# Designing a nanobody against a BrnT family toxin

The target is a BrnT family toxin from Chloroflexota.

Target sequence: MYYTTCRSEGDRSIALYVERLSWDEQCEDHIARHGVTFEEVEQAVGNLEYVRRSRGYYLTLGQTDAGRYLVVILDDEGDGVWHPVTARDMQRSERRLLRRKRS

Starting nanobody, numbered sequentially along the chain: QVQLQESGGGLVQPGGSLRLSCAASGSTSGFYERGWYRQTPGNQRELVATIYDGGGTNYADSLKGRFTISRENAENTVYLQMNSLKPEDTAIYYCKYMDIKRGGRSRDYWGQGTQVTVSS

In silico complex, binder last:
């Protein structure tokens, strides 16, 4: 099932409750391959614009404080703890998805 | 558990083409990420191309549309079509599969590599 969240300003959102991210060496290595930092992932998860559940993971689309568009793959560990499996820049199609949702 | 078998490497002249294949066997159901990396002597392994569960792709900037990654879901196979090959493309090419287990961490699988040599 796919839901979209509308961005800001009167739009409803389906928000994940995130208390903290759980990090390990493997996921840090995965994000580093895409030139993404720990801080950027934390920021993007704090600024989610779209979330979709897929095959036992959550695909999330968000932005860093500097406006970098990231995909963060999250796994729900329960009790507000989420594991960032990997992260990368959004592709054109993913940014287009956000624009279509707004228009 | 999952075993990856690369094929399609070899010797080719500059300007030529090769198609690499990576077949996965074992306990597979699907993967979030499949891709190709390459390594030259004295250098770190670098990303070449990735294809994601939803079909999206990512390529190293330096390849500039010369390489294409694709997949065949029915056979758990990923391909790398390499065109307009240059001597600097000479490397060992590795396939990598990344699985995301339910409620758990990711698991990476690597092939043993296939040599590509571009020389006149």
């Amino acid at each position: 099932m796919y839901y979209t969240t509308c961005r800001s300003e009167g739009d409803r959102s389906i928000a994940l409750y995130v208390e903290r991210l759980s990090w390990d060496e493997q996921c840090e290595d995965h994000i580093a391959r895409h030139g993404v930092t720990f801080e950027e992932v934390e920021q993007a998860v704090g600024n989610l614009e779209y979330v979709r559940r897929s095959r036992g993971y959550y695909l999330t689309l968000g932005q860093t404080d500097a406006g970098r568009y990231l995909v963060v793959i999250l796994d729900d560990e329960g009790d507000g703890v989420w594991h960032p499996v990997t992260a990368r820049d959004m592709q054109r199609s993913e940014r287009r998805l956000l624009r279509r949702k707004r228009s | 558990q999952v075993q990856l078998q690369e094929s399609g490497g070899g010797l080719v002249q500059p300007g030529g083409s090769l198609r690499l294949s990576c077949a996965a066997s074992g306990s597979t159901s699907g993967f979030y990420e499949r891709g190709w990396y390459r390594q030259t002597p004295g250098n770190q392994r670098e990303l070449v191309a990735t294809i994601y569960d939803g079909g999206g792709t990512n390529y190293a900037d330096s390849l500039k549309g010369r390489f294409t990654i694709s997949r065949e879901n029915a056979e758990n196979t990923v391909y790398l079509q390499m065109n307009s090959l240059k001597p600097e493309d000479t490397a060992i090419y590795y396939c990598k599969y990344m699985d995301i287990k339910r409620g758990g961490r990711s698991r990476d699988y690597w092939g043993q590599g296939t040599q590509v040599t571009v020389s006149s």

All structures and outcomes here are model predictions, and experiments might show otherwise.

## Step 1: E33L and S106A

E33L in CDR1 and S106A in CDR3 make the nanobody less likely to bind, by the model. E33 has no stable target contact, while S106 hydrogen-bonds to target Q26 through both backbone and side chain. Alanine lacks that hydroxyl, but the variant has no reliable pose, and the two effects cannot be separated.

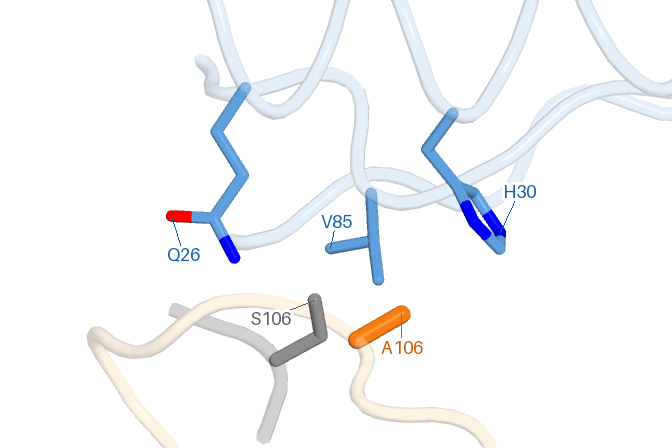
S106A near target Q26, H30 and V85, with the old side chain gray, the new one orange and target residues blue. Dashes in these pictures mark polar contacts in a single prediction; a bond that most other predictions lack is treated as absent in the text.

## Step 2: Y52D and D53Y

The CDR2 pair Y52D and D53Y is computed to be favorable and is carried forward. Y52 only rests against target R88, whereas D52 adds a salt bridge to it. Y53 gives up aspartate's salt bridge with target R55, but hydrogen-bonds to target S54 and lies against S54, Y57 and I73.

The exchange plausibly puts charge and ring beside more suitable partners. The pose also shifts, and neither substitution can be credited alone.

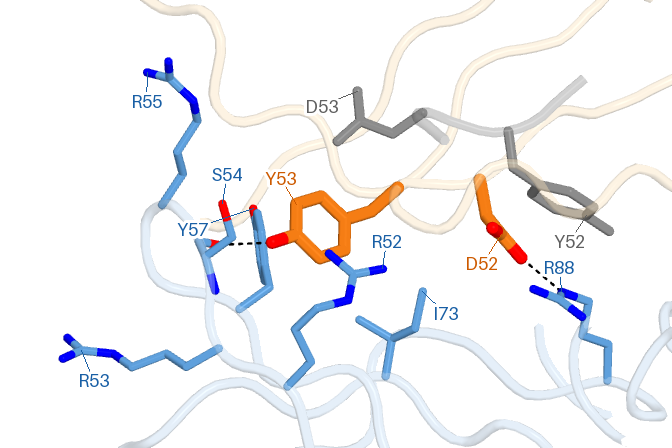
Y52D and D53Y with target S54, R55, Y57, I73 and R88.

## Step 3: G30A, Y32Q and G54R

G30A and Y32Q in CDR1, with G54R in CDR2, badly underperform the best design so far in silico. No dependable pose emerges. Glutamine may be a poor replacement for a ring that covers target Y57, V85 and T86, and arginine could bring bulk and like charge near target R52. Alanine might also disturb the G30 backbone bond to target Y57.

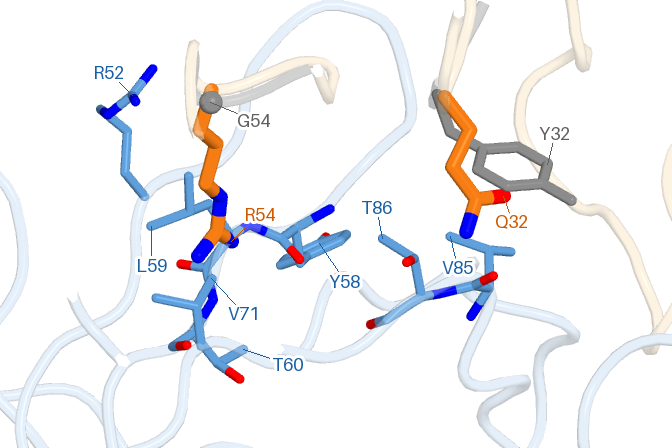
Y32Q and G54R laid onto the earlier design's pose, with target R52, L59, V85 and T86.

## Step 4: G54A

G54A in CDR2 is predicted to be highly advantageous and is kept. Glycine and alanine both merely graze target R52 and L59, so direct contacts do not explain the gain. Alanine may steady the loop. Elsewhere, binder K96 no longer sits close to the like-charged target R33, which could help, though binder N58 loses a hydrogen bond to target H34.

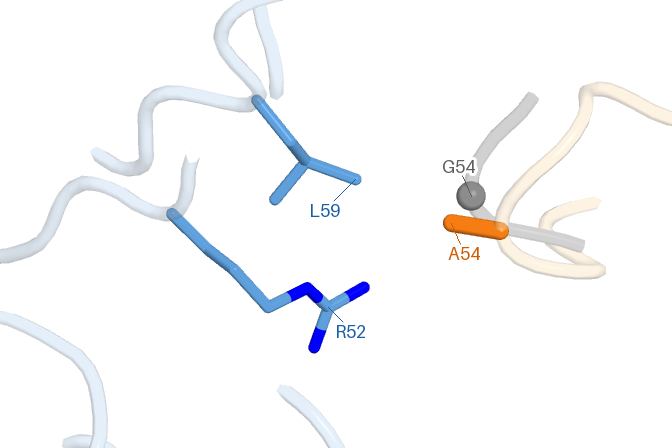
G54A beside target R52 and L59.

## Step 5: M98L

With M98L in CDR3, the design is much less likely to bind, by the model. Both side chains lean on H30 in the target's helix. The differences lie elsewhere: binder G30 loses its bond to target Y57 and binder Y32 leaves target T86, while other packing appears. Branched leucine may fit these particular neighbors less easily than flexible methionine.

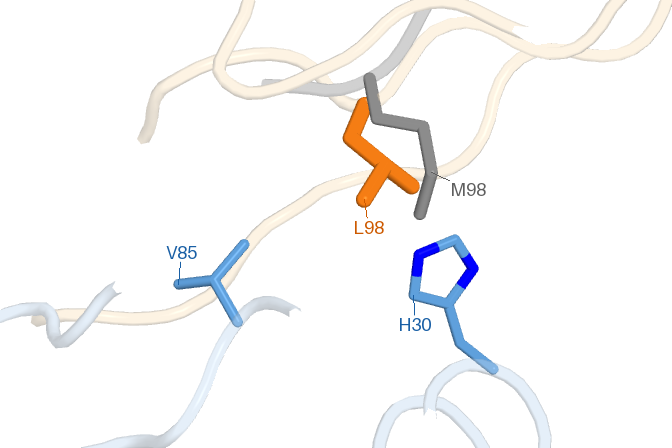
M98L with target H30 and V85.

## Step 6: N58D and R107Y

Combining N58D in CDR2 with R107Y in CDR3 is computed to be strongly unfavorable. N58 rests on target H34. D58 hydrogen-bonds to that histidine and touches target R88, but its negative charge comes near target D89, a possible repulsion. Position 107 only brushes target Q26 with either side chain.

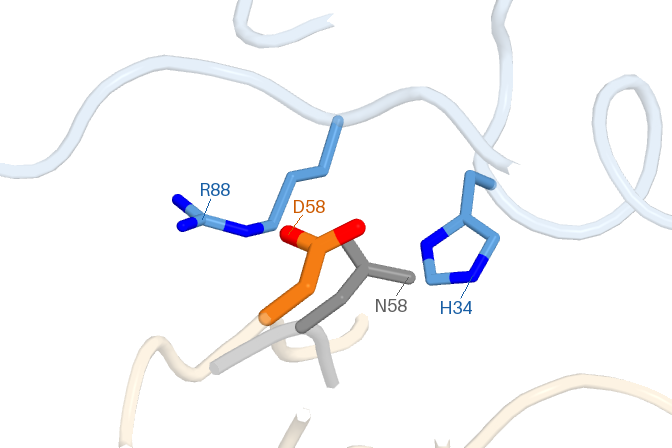
N58D with target H34 and R88.

## Step 7: N58D and S106A

Pairing N58D with S106A also falls far behind the best design so far in silico. The variant cannot be placed with confidence, so the fate of the N58 packing on target H34 and the S106 backbone bond to target Q26 is unknown.

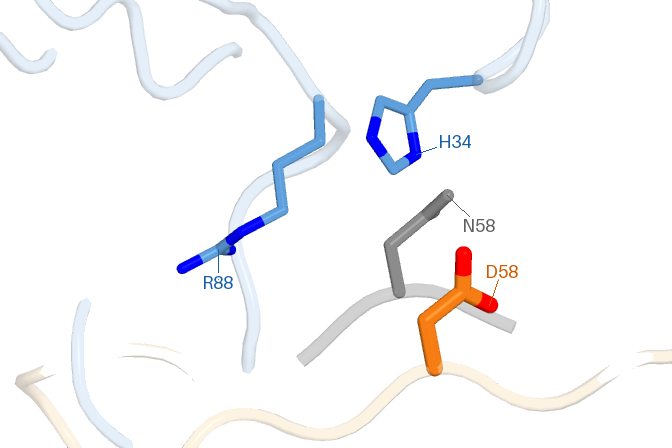
N58D shown against target H34 and R88.

## Step 8: N58D

N58D alone is predicted to be severely damaging, and again leaves no reliable pose. This substitution is therefore enough to cause a large predicted loss. Aspartate is nearly the size of asparagine, which suggests that the added charge, or the lost amide donor, is unwelcome near target H34 and D89.

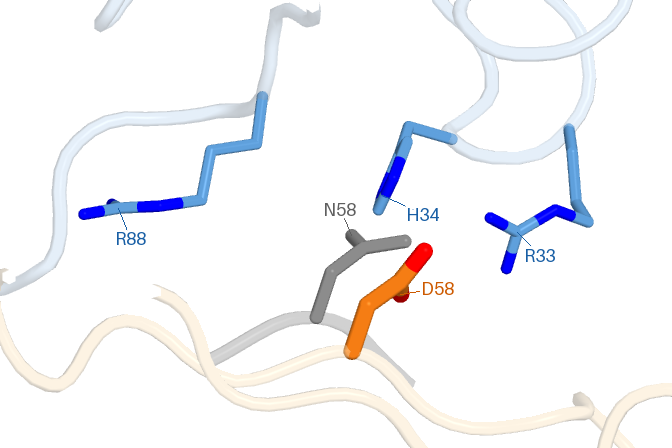
N58D near target R33, H34 and R88.

## Step 9: S106A

On its own, S106A is computed to be very unfavorable. The backbone hydrogen bond to target Q26 survives, so the contacts offer no explanation. The serine hydroxyl may support CDR3 in this version of the nanobody.

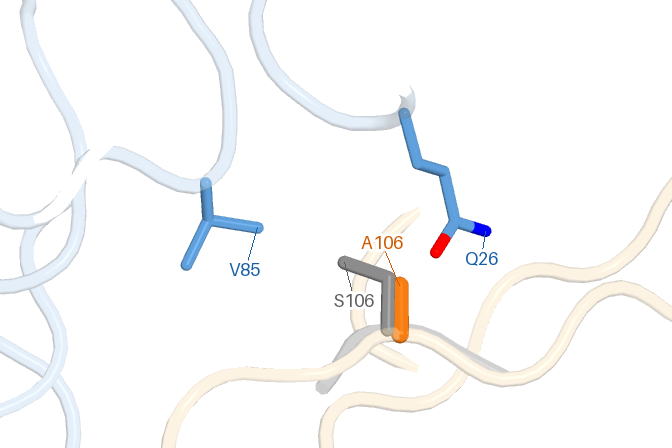
S106A beside target Q26 and V85.

## Step 10: R105Y and D108A

The CDR3 substitutions R105Y and D108A make binding far less likely, by the model. Before the change, R105 forms salt bridges with target D24 and E77 and lies on H83, while D108 hydrogen-bonds to target Q26. Tyrosine cannot supply the positive charge, nor alanine the side-chain bond. Either loss could explain why no trustworthy pose is found.

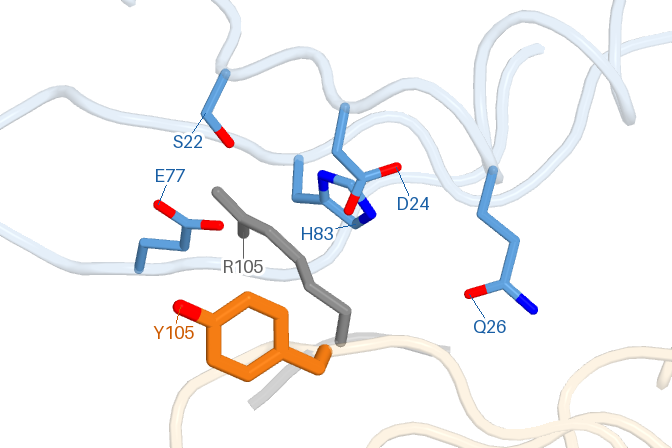
R105Y with target S22, D24, E77 and H83.

## Step 11: R107Y

Taken alone, R107Y underperforms in silico by a wide margin. Arginine hardly reaches target Q26, and tyrosine makes no lasting contact. The effect is probably indirect, since binder I100 loses a backbone bond to target Y57, and binder Y32 and Y53 lose packing on target T86 and R55, respectively.

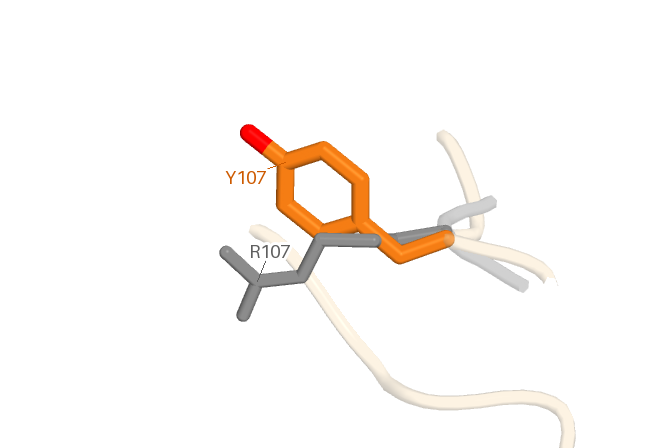
R107Y, with no target residue close enough to be drawn.

## Step 12: Y32L, M98L and S106A

Together, Y32L, M98L and S106A are predicted to be advantageous, and all three are carried forward. L32 in CDR1 keeps the nonpolar packing on target Y57 and V85 but leaves T86, which binder E33 now touches. L98 still rests on target H30, and A106 retains the backbone bond to Q26. Framework Y37 gains contacts with target R33 and H34, as binder T50 and N58 leave H34.

M98L and S106A were each strongly unfavorable alone, so context matters. The smaller residue at 32 may let the loops settle differently, but Y32L is never tested by itself.

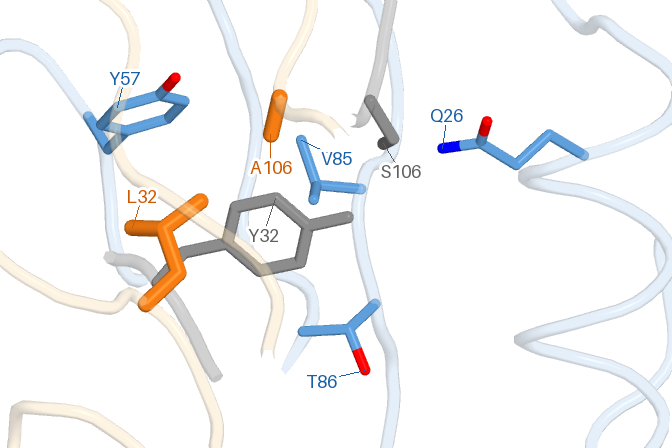
Y32L and S106A with target Q26, Y57, V85 and T86.

## Step 13: Y53W

Y53W in CDR2 is computed to be sharply unfavorable. Tyrosine lies on target S54 and I73, while tryptophan spreads across L59, V71, I73 and R88. Meanwhile, binder E33 loses its hydrogen bonds to target H30 and T86, bonding to H34 instead, and binder K96 again approaches target R33. The larger ring seems to gain local packing at the expense of the wider fit.

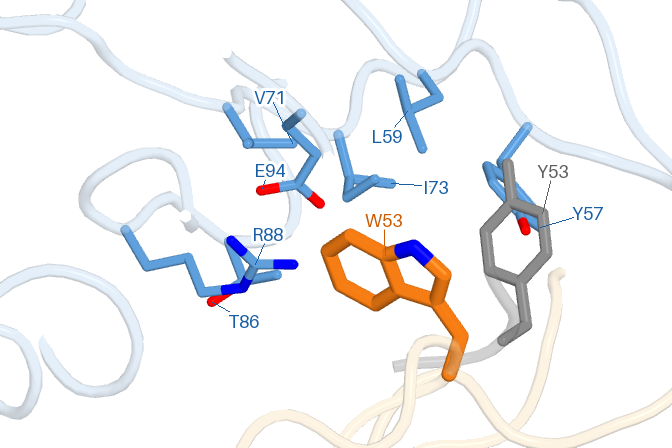
Y53W among target L59, V71, I73 and R88.

## Step 14: D52G

The model finds a design carrying D52G much less likely to bind and gives it no firm pose. Glycine removes the carboxylate that pairs with target R88 and may also loosen CDR2. Because only this position changes, the result is good evidence that the aspartate matters here.

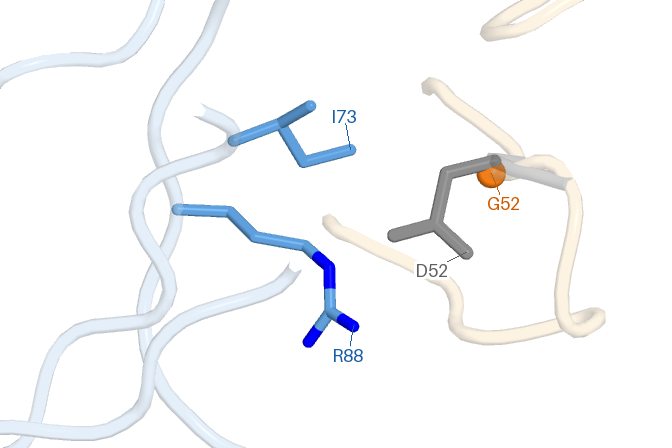
D52G laid onto the earlier design's pose, with target I73 and R88.

## Step 15: G30A, R105Y and D108S

G30A, R105Y and D108S together are predicted to be heavily damaging. In the best design so far, G30 just skims target R55 and D108 rests on target Q26. R105 does more, hydrogen-bonding to target S22 besides engaging D24, E77 and H83. Its loss is the likeliest cause, though the variant has no reliable pose to check.

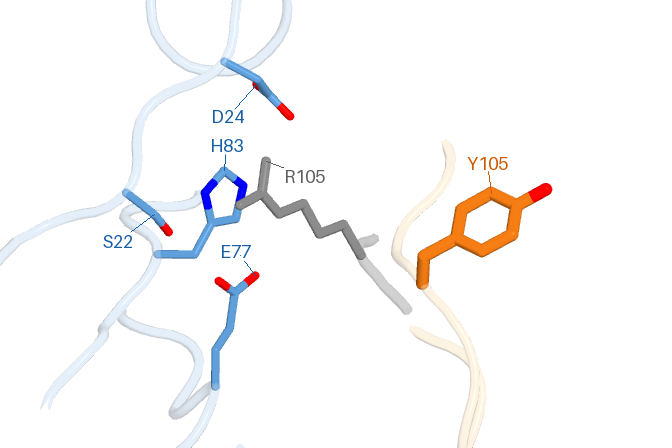
R105Y laid onto the earlier design's pose, with target S22, D24, E77 and H83.

## Step 16: T57P and I100L

T57P in CDR2 and I100L in CDR3 greatly underperform in silico. Proline still touches target Q91 but loses threonine's hydrogen bond to it, having neither a hydroxyl nor a backbone NH. L100 covers target R55 and Y57 as isoleucine does. Yet CDR3 loses packing on target H30 and Q26, and the A106 backbone bond to Q26, so either substitution may be disturbing the fit.

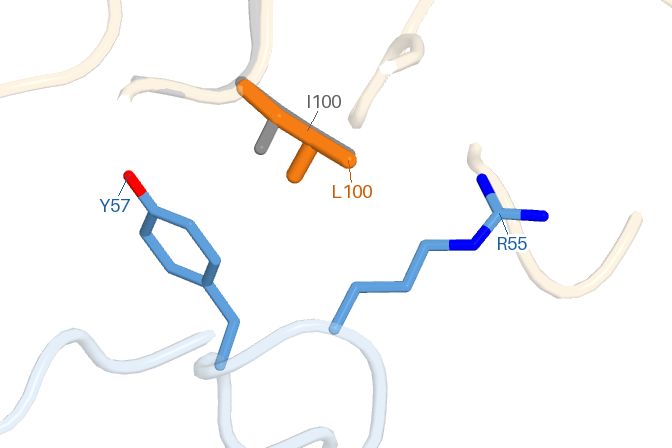
I100L against target R55 and Y57.

## Step 17: L32A, Y53T and R105N

L32A, Y53T and R105N, one in each CDR, are computed to be deeply unfavorable, and no convincing pose remains. The shorter side chains at 32 and 53 would be expected to cover less of target Y57, V85 and I73. Asparagine lacks arginine's reach and charge for target D24 and E77. The individual costs cannot be separated.

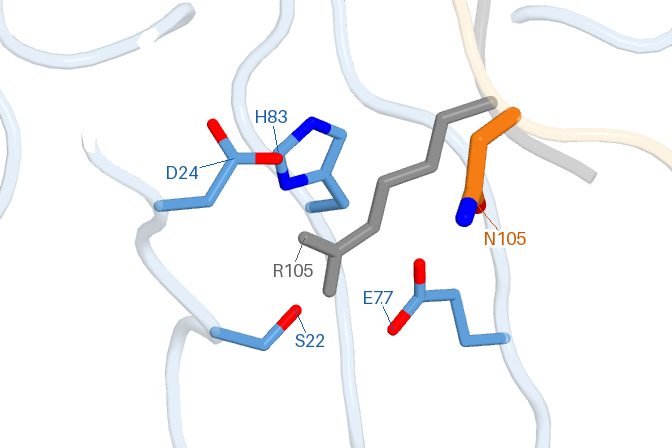
R105N laid onto the earlier design's pose, with target S22, D24, E77 and H83.

## The final design and what the predictions favor

The best design overall comes from step 12 and carries Y32L, Y52D, D53Y, G54A, M98L and S106A. By the model, it is far more likely to bind than the starting nanobody, and its interface is predicted with confidence.

Final sequence: QVQLQESGGGLVQPGGSLRLSCAASGSTSGFLERGWYRQTPGNQRELVATIDYAGGTNYADSLKGRFTISRENAENTVYLQMNSLKPEDTAIYYCKYLDIKRGGRARDYWGQGTQVTVSS

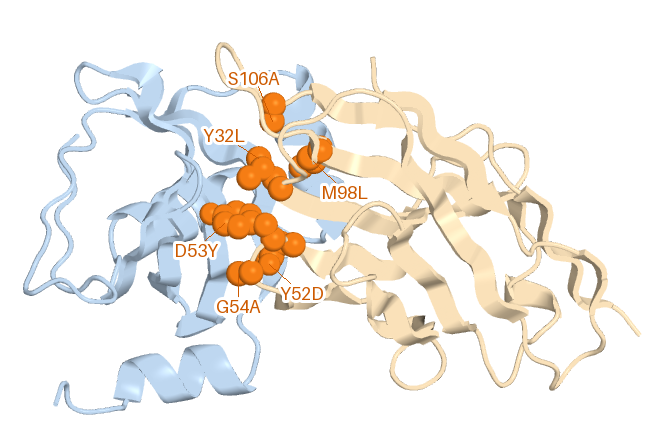
The final complex, with the target pale blue, the binder pale orange and side chains that differ from the start as orange spheres.

The predictions favor complementary charges at two sites: binder D52 opposite target R88, and binder R105 opposite target D24 and E77. Every variant lacking R105 fares poorly, although each has other substitutions too.

On the target's strands, they favor nonpolar or aromatic side chains of fitting size, with binder L32 on Y57 and V85, Y53 on I73, and I100 on Y57. Small A54 suits the edge of this surface, and binder T57 offers a hydrogen bond to target Q91.

The target's helix receives a mix of packing and hydrogen bonds. Binder E33, K96 and L98 meet H30, framework Y37 meets R33 and H34, and the backbone at binder position 106 bonds to Q26.

The predictions argue against glycine at binder position 52, tryptophan at 53, aspartate at 58 and tyrosine at 107. L98 and A106 are favored only in combination with L32, so a substitution is best judged together with its neighbors.